Side-chain swaps in a minibinder against an archaeal ABC transporter ATPase subunit

The target, from the ATPase subunit of an uncultured archaeon's nitrate/sulfonate/bicarbonate family ABC transporter, was: MIFPKTTISEIIGLLEAINDAGGVEDAARLAADFDLELDEILPSIEGAELLGFVITTDGNIELTEDARKLLNASIQERKKIIRNKVAGVEIIKELRNELMQSDEHRMSKEDALKFIQRRIPSSDTESYFRIIINWTRHAGLIGYSSDSEEICLMSKR

The starting binder, 64 residues long, was: GLTTKEINRIRFSFAKEAAENGATKKEFDAFVEALSAEATTDKQKELVENFYLFNPDYYASLDQ

Here is the predicted structure of the unmutated complex.
């Protein structure tokens, strides 16, 4: 399965736009709202679907109850909701499990790239690494240190 | 001033470009500062603050 090449910030922006439209919006109109072609916003729609924030039917994108709850939440509650959703994503669960079984719950960036390449074979594994770290760092699940070039389980808070 | 919809669009556009091309902490901080200067209503300030608080470290740490 290809992981959606989008960020949490892009997904939130998409949800805000759908909410401004009354909770449902045409995909082509969403793309136009962002000055994008439809294929340029599809990864964000796919990411929103993966996290359970939208349902897609015949080109219409509708907010789920979870998305409406997210958008009405405080900043701190949004982070908790995002954390719970991101923790449920399969490749992220697998990576966290690998880290749990490793020494000091750490892994080099090189090994993380190999892990990702095995599950998402592509010539662009670095981009998937960046996206996965985007999702997991702010969710408080996996951290990355550029100084040591290592990822690690984030312990709490 | 900018509308709430325009501020959301600008945030989305920056996040998309940063994901494709990378962004440094300096670029992220400068973007948030510029967008904050455009936010005049409480809703607009909330949108900018949510963006800053939600993802400030991601764009900076990966591309430095």
């Amino acid at each position: 399965m290809i992981f959606p090449k989008t960020t949490i910030s892009e997904i939130i922006g998409l949800l805000e736009a759908i909410n401004d439209a009354g909770g449902v919006e045409d995909a082509a109109r969403l793309a136009a709202d962002f000055d994008l072609e439809l294929d340029e916003i599809l990864p964000s729609i796919e990411g929103a679907e993966l996290l359970g924030f939208v349902i897609t039917t015949d080109g219409n994108i509708e907010l789920t109850e979870d998305a409406r709850k997210l958008l009405n939440a405080s900043i701190q509650e949004r982070k908790k909701i995002i954390r719970n959703k991101v923790a449920g994503v399969e490749i992220i669960k697998e990576l966290r499990n690998e880290l749990m079984q490793s020494d000091e719950h750490r892994m080099s960036k090189e090994d993380a790239l190999k892990f990702i390449q095995r599950r998402i074979p592509s010539s662009d594994t670095e981009s998937y690494f960046r996206i996965i770290i985007n999702w997991t760092r702010h969710a408080g699940l996996i951290g990355y240190s550029s100084d040591s070039e290592e990822i690690c389980l984030m312990s709490k808070r | 001033g900018l509308t709430t919809k325009e501020i959301n669009r600008i945030r989305f556009s920056f996040a998309k470009e940063a994901a494709e091309n990378g962004a440094t902490k300096k670029e992220f901080d400068a973007f948030v500062e510029a967008l904050s200067a455009e936010a005049t209503t409480d809703k607009q300030k909330e949108l900018v603050e949510n963006f800053y608080l939600f993802n400030p470290d991601y764009y900076a740490s990966l591309d430095q």

The site was mostly helical. One side of the target mixed acidic E10, E16, D20 and D33 with nonpolar F34, L36 and I41, while the other offered I75, I82 and the basic R78, K79 and R137, along with H138. The binder's first helix lay along the acidic side, and its third helix reached across to the basic one.

Every structure and binding outcome here came from a predictive model, and none was measured. Each mutant was built on the best design so far, the baseline, and compared with it. Swaps always name binder residues.

1. The first mutant carried S13Q, in helix 1, where serine had no steady contact with the target. Predicted affinity rose sharply, and this became the baseline. The glutamine hydrogen-bonded to the backbone of target F34, and binder F54 gained packing against target R78 and H138. The longer reach may have helped, though the gain need not have come from that one bond.

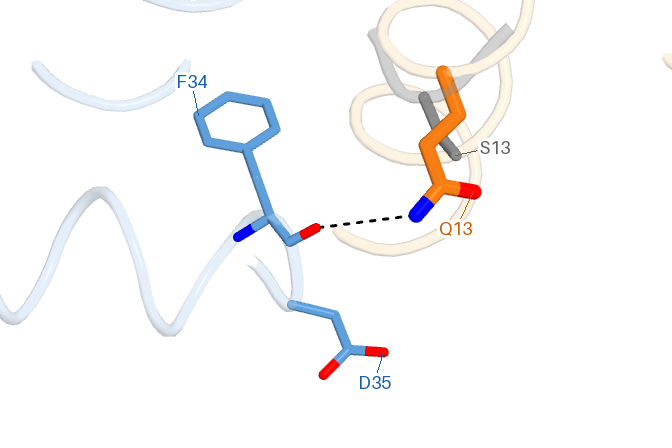
S13Q beside target F34 and D35, with the old side chain gray, the new one orange and target residues blue. Throughout, dashed lines are the polar contacts of just the one model drawn; the text follows the consensus of the predictions, so the two can differ.

2. K43Q/Y58H/S61V changed helix 3. K43 had formed a salt bridge with target E16, Y58 had packed against target N134 and R137, and S61 had hydrogen-bonded to that arginine. The mutant ranked lower and was dropped. The salt bridge and hydrogen bond disappeared, and the histidine moved to target H138. Any of these changes could have been responsible.

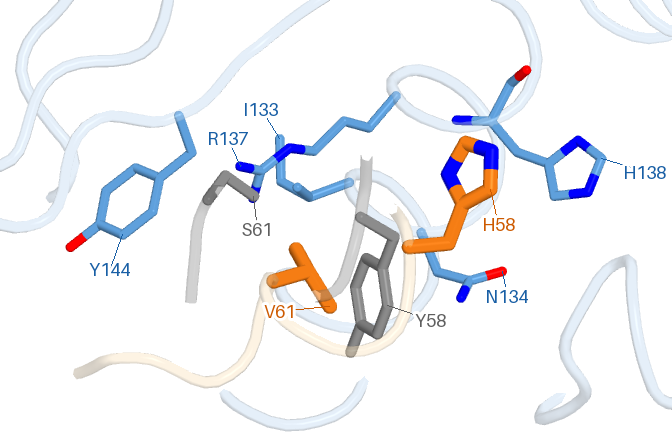
Y58H and S61V with target I133, N134, R137, H138 and Y144.

3. A15S added a hydroxyl to a helix 1 alanine that grazed target T7, S9 and E10. Predicted affinity fell steeply, so alanine stayed. The serine did make a hydrogen bond, to target T7. Perhaps that failed to repay the cost of shedding water in a tight spot, and serine also favors a helix less than alanine does.

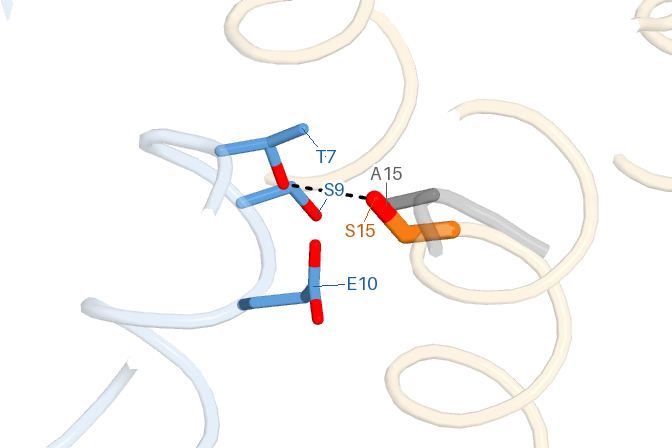
A15S near target T7, S9 and E10.

4. In helix 3, L47V/S61A/L62Y replaced a leucine resting on target E16, the serine bonded to target R137, and a leucine just brushing that arginine. It underperformed in silico and was set aside. The tyrosine reached target R130, but valine scarcely met E16 and alanine could not keep the hydrogen bond. Those losses may have outweighed the new packing.

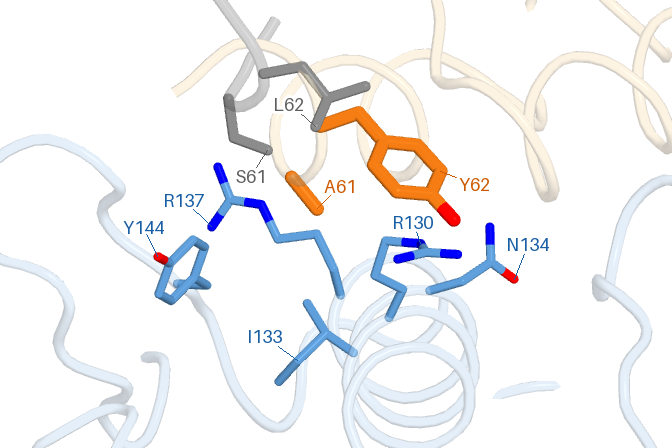
L62Y and S61A with target R130, I133, N134, R137 and Y144.

5. Next came R11H/F12P/A15V/N55K. F12 had nestled among target E10, F34, L36 and S44, N55 had hydrogen-bonded to target S9, and R11 and A15 had made only light contact. This was expected to be a much weaker binder, and the baseline stood. No reliable bound arrangement emerged. A helix-breaking proline was the natural suspect, but it was one swap among four.

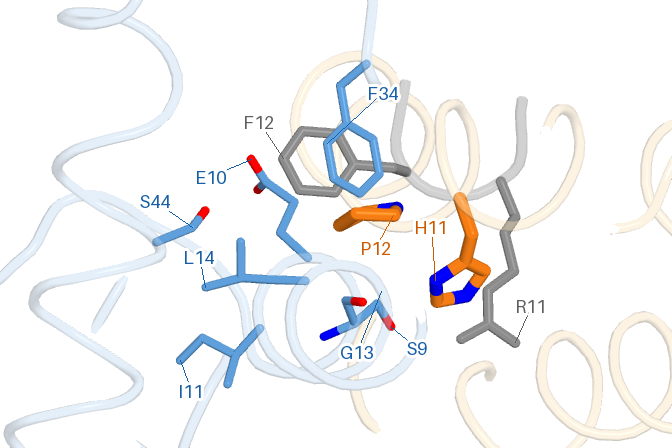
F12P and R11H laid onto the earlier design's pose, near target S9, E10, G13, L14, F34 and S44.

6. N8L replaced a helix 1 asparagine that lay against target G13 and hydrogen-bonded to its backbone. Predicted affinity increased greatly, giving a new baseline. Leucine packed against target E16, A17 and D20, while binder K43 lost its salt bridge. Alanine and the carbon stems of acidic side chains can form a nonpolar patch, and covering it was probably worth more than the polar contacts given up.

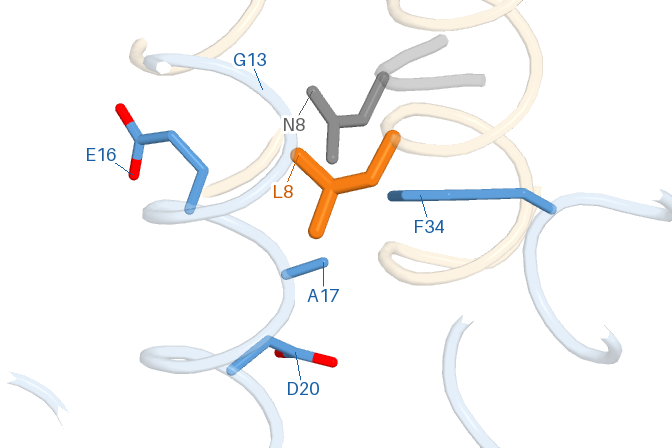
N8L with target G13, E16, A17, D20 and F34.

7. R9Q/A15V/F54A/N55Q spanned both contacting helices. R9 had leaned on target F34 and A15 on target S9. F54 had sat among target I12, R78, K79, I82 and H138, and N55 had hydrogen-bonded to target S9 and H138. The mutant ranked lower and was discarded. The binder shifted, and positions 54 and 55 lost steady contact. Emptying that pocket plausibly hurt, though no swap was isolated.

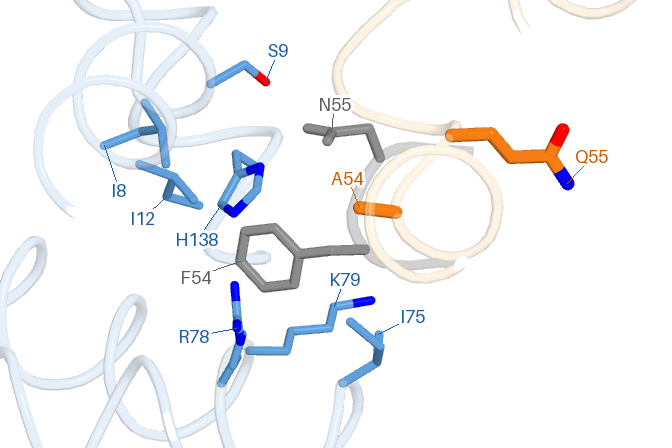
F54A and N55Q with target I8, S9, I12, I75, R78, K79 and H138.

8. I10H/A19G/D63E involved little of the interface: I10 and D63 had no lasting contacts, and A19 only skimmed target T7 and E10. It outperformed the baseline in silico and replaced it. The new residues hardly engaged the target either, although binder A15 gained packing on target E10 and binder L62 on target R137. The contacts offered no clear explanation.

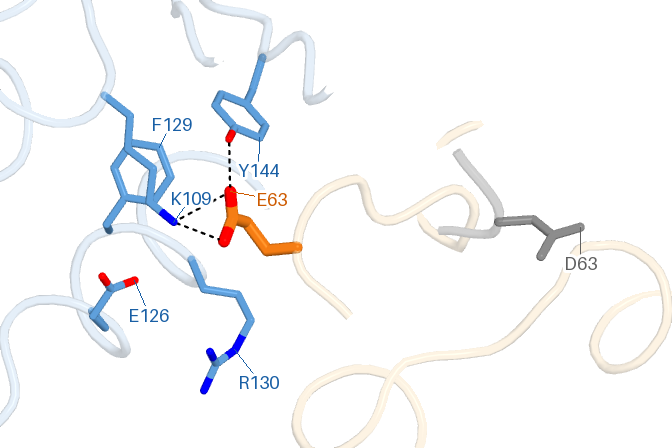
D63E, with the old binder laid onto the new pose, near target K109, E126, F129, R130 and Y144.

9. K26A removed a helix 2 lysine that had no steady target contact. Predicted affinity was essentially unchanged, and the swap was not kept. The alanine was equally remote, and the loss of some packing by binder K5 and L62 made no evident difference.

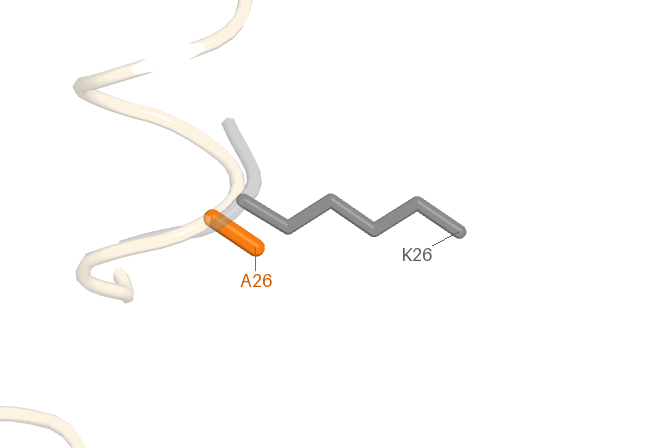
K26A, with no target residue close enough to draw.

10. A37K added a charge to helix 2, at an alanine clear of the target. The mutant ranked about level, so the baseline stayed. The lysine found no partner, presumably because this position lay outside the interface.

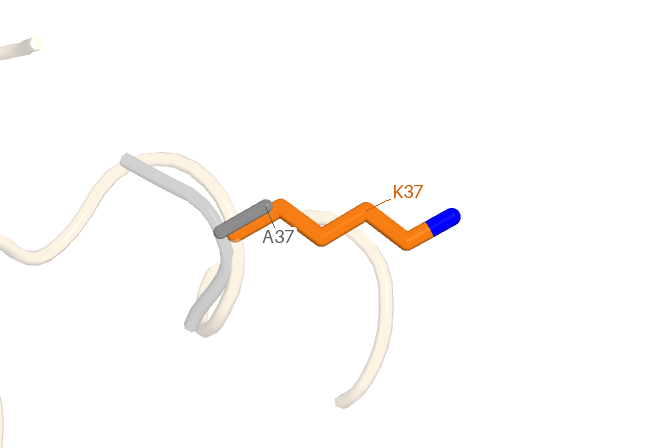
A37K, with no target residue in range to be drawn.

11. F54Y put a hydroxyl on the helix 3 ring enclosed by target I12, I75, R78, K79, I82 and H138. Predicted affinity decreased, and phenylalanine was retained. Tyrosine hydrogen-bonded to target R78 and, through backbone, to H138, but no longer packed on I75, R78 or K79. The pocket seemed to value nonpolar packing above added polar bonds.

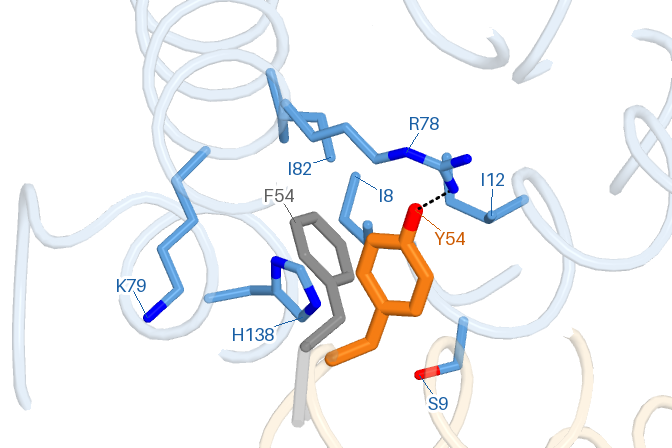
F54Y among target I8, S9, I12, R78, K79, I82 and H138.

12. T4P/K5I/Q64V altered both ends of the binder. T4 had brushed target D20, K5 had formed a salt bridge with target D33, and Q64 had no steady contact. The mutant ranked far lower and was dropped. The model could not place it with confidence. Losing the charge pair or disturbing the start of helix 1 might each have contributed.

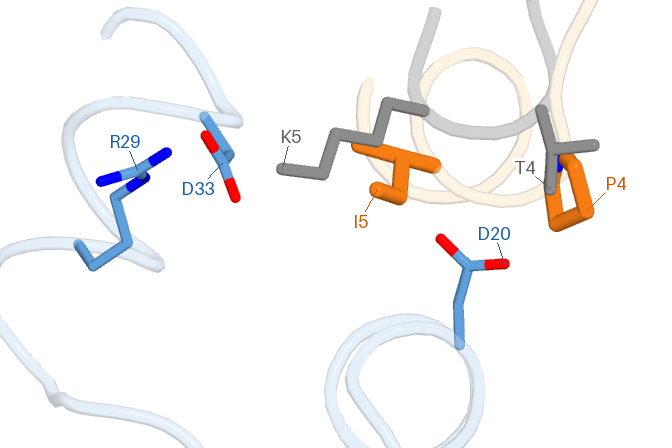
K5I and T4P laid onto the earlier design's pose, near target D20, R29 and D33.

13. Q13S undid the first swap, removing the glutamine bonded to the backbone of target F34. Predicted affinity held steady, and the baseline kept its glutamine. Serine again made no lasting contact, while binder K43 paired with target D20. The early benefit thus appeared to depend on context, perhaps mattering less once binder L8 was in place.

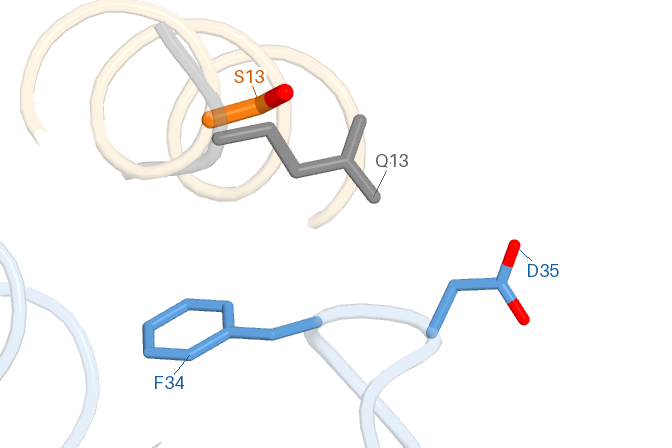
Q13S beside target F34 and D35.

14. L47N exchanged the helix 3 leucine lying on target E16 for a polar residue of similar size. The result was expected to be a far weaker binder, so leucine remained. No trustworthy placement was found. Leucine may have both covered the glutamate's stem and supported the binder's own fold, jobs for which asparagine is poorly suited.

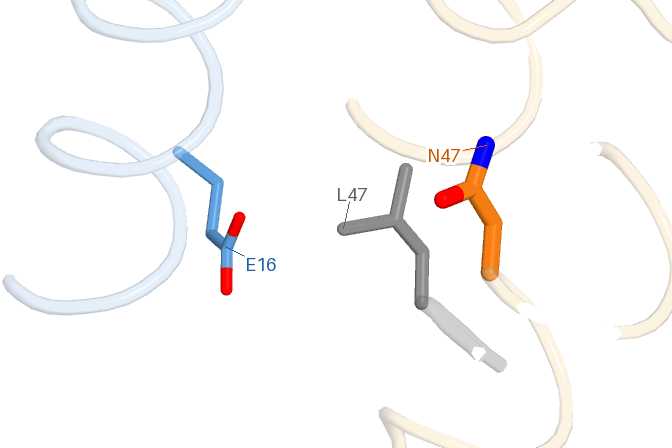
L47N next to target E16.

15. L8N/Q13S/E63D restored three starting residues. L8 had covered target E16, A17 and D20, Q13 had bonded to target F34, and E63 had no steady partner. Predicted affinity fell a long way, and the baseline was unchanged. Asparagine returned to target G13, and binder K5, F12 and A15 each lost some packing. Since Q13S alone had been neutral and position 63 made no contact, losing leucine was the likeliest cause.

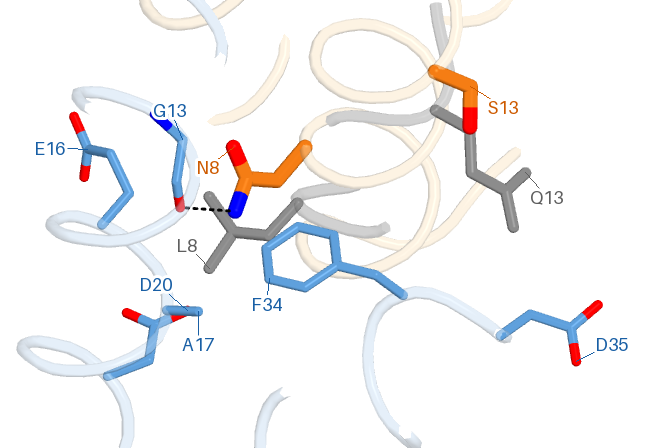
L8N and Q13S with target G13, E16, A17, D20, F34 and D35.

16. F54V/L62Y/Q64K replaced the pocket phenylalanine, a leucine packed on target R137, and the free terminal glutamine. It performed about as well as the baseline in silico and was not adopted. Valine only grazed the pocket, while tyrosine packed on target T7 and hydrogen-bonded to target S9. One change may have offset the other.

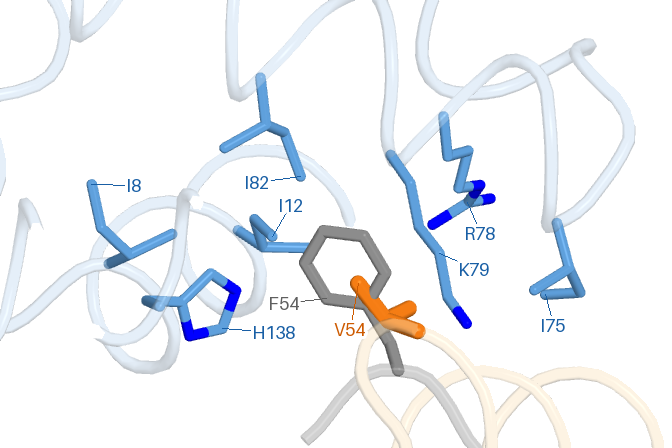
F54V among target I8, I12, I75, R78, K79, I82 and H138.

17. In R11K/D29E/E33K/P56K, only R11 had touched the target, lightly, at I12, G13 and E16. Predicted affinity rose, and this mutant became the baseline. Binder K11 formed a salt bridge with target E16, and binder F54 added packing on target I8. The other three new residues made no steady contact. The charge pair may have helped, as may removing proline from helix 3, but their effects were not separated.

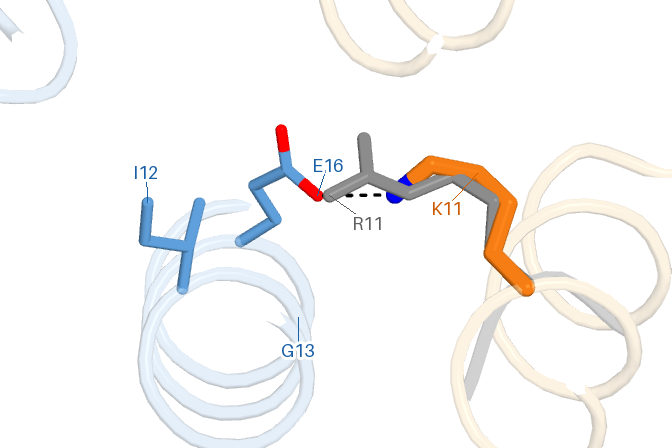
R11K with target I12, G13 and E16.

18. F12Q/E20D/F54I replaced two aromatic rings and a glutamate that skimmed target R130. F12 had packed on target E10, F34, L36, I41 and S44, and F54 had filled its pocket. The ranking scarcely moved, and the baseline was kept. Glutamine hydrogen-bonded to the backbone of target E10 and packed on G13 and F34, while isoleucine held target I12, K79 and I82. These contacts, with new hydrogen bonds from binder N55 and S61, may have compensated.

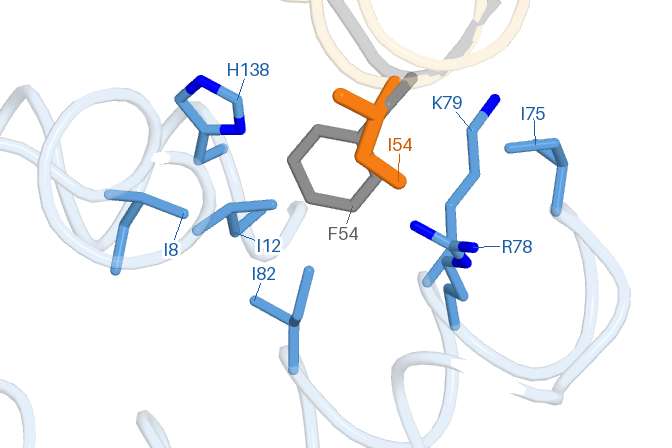
F54I among target I8, I12, I75, R78, K79, I82 and H138.

The best design was mutant 17, carrying N8L/I10H/R11K/S13Q/A19G/D29E/E33K/P56K/D63E. It ranked far above the start, with a confidently modelled interface. Its sequence was: GLTTKEILRHKFQFAKEAGENGATKKEFEAFVKALSAEATTDKQKELVENFYLFNKDYYASLEQ

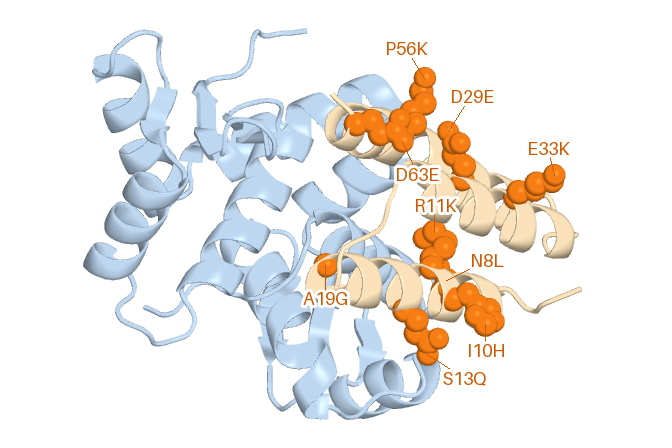
The whole final complex, with the target pale blue, the binder pale orange and side chains that differ from the start as orange spheres.

So what did this target want? On its acidic side, the predictions favored leucine at binder position 8, over target E16, A17 and D20, leucine at 47, and a small alanine at 15. Lysines at 5 and 11 paired with target D33 and E16, though neither was tested alone. Glutamine at 13 reached the backbone of target F34, helping early but proving dispensable later. Binder F12 covered the patch around target F34 and L36, yet glutamine was tolerated there alongside other swaps.

On the basic side, the predictions favored a nonpolar residue at binder position 54. Phenylalanine made the broadest contact, while valine and isoleucine were tolerated in combinations. Binder N55, D57 and Y58 added polar links to target S9, K79 and N134, respectively, and helix 2 positions 26 and 37 seemed indifferent to the swaps tried.

The predictions argued against asparagine at binder positions 8 and 47, serine at 15 and tyrosine at 54, and less certainly against proline in helix 1. At 8, 15 and 54, the nonpolar side chain was favored even though its polar alternative made a hydrogen bond.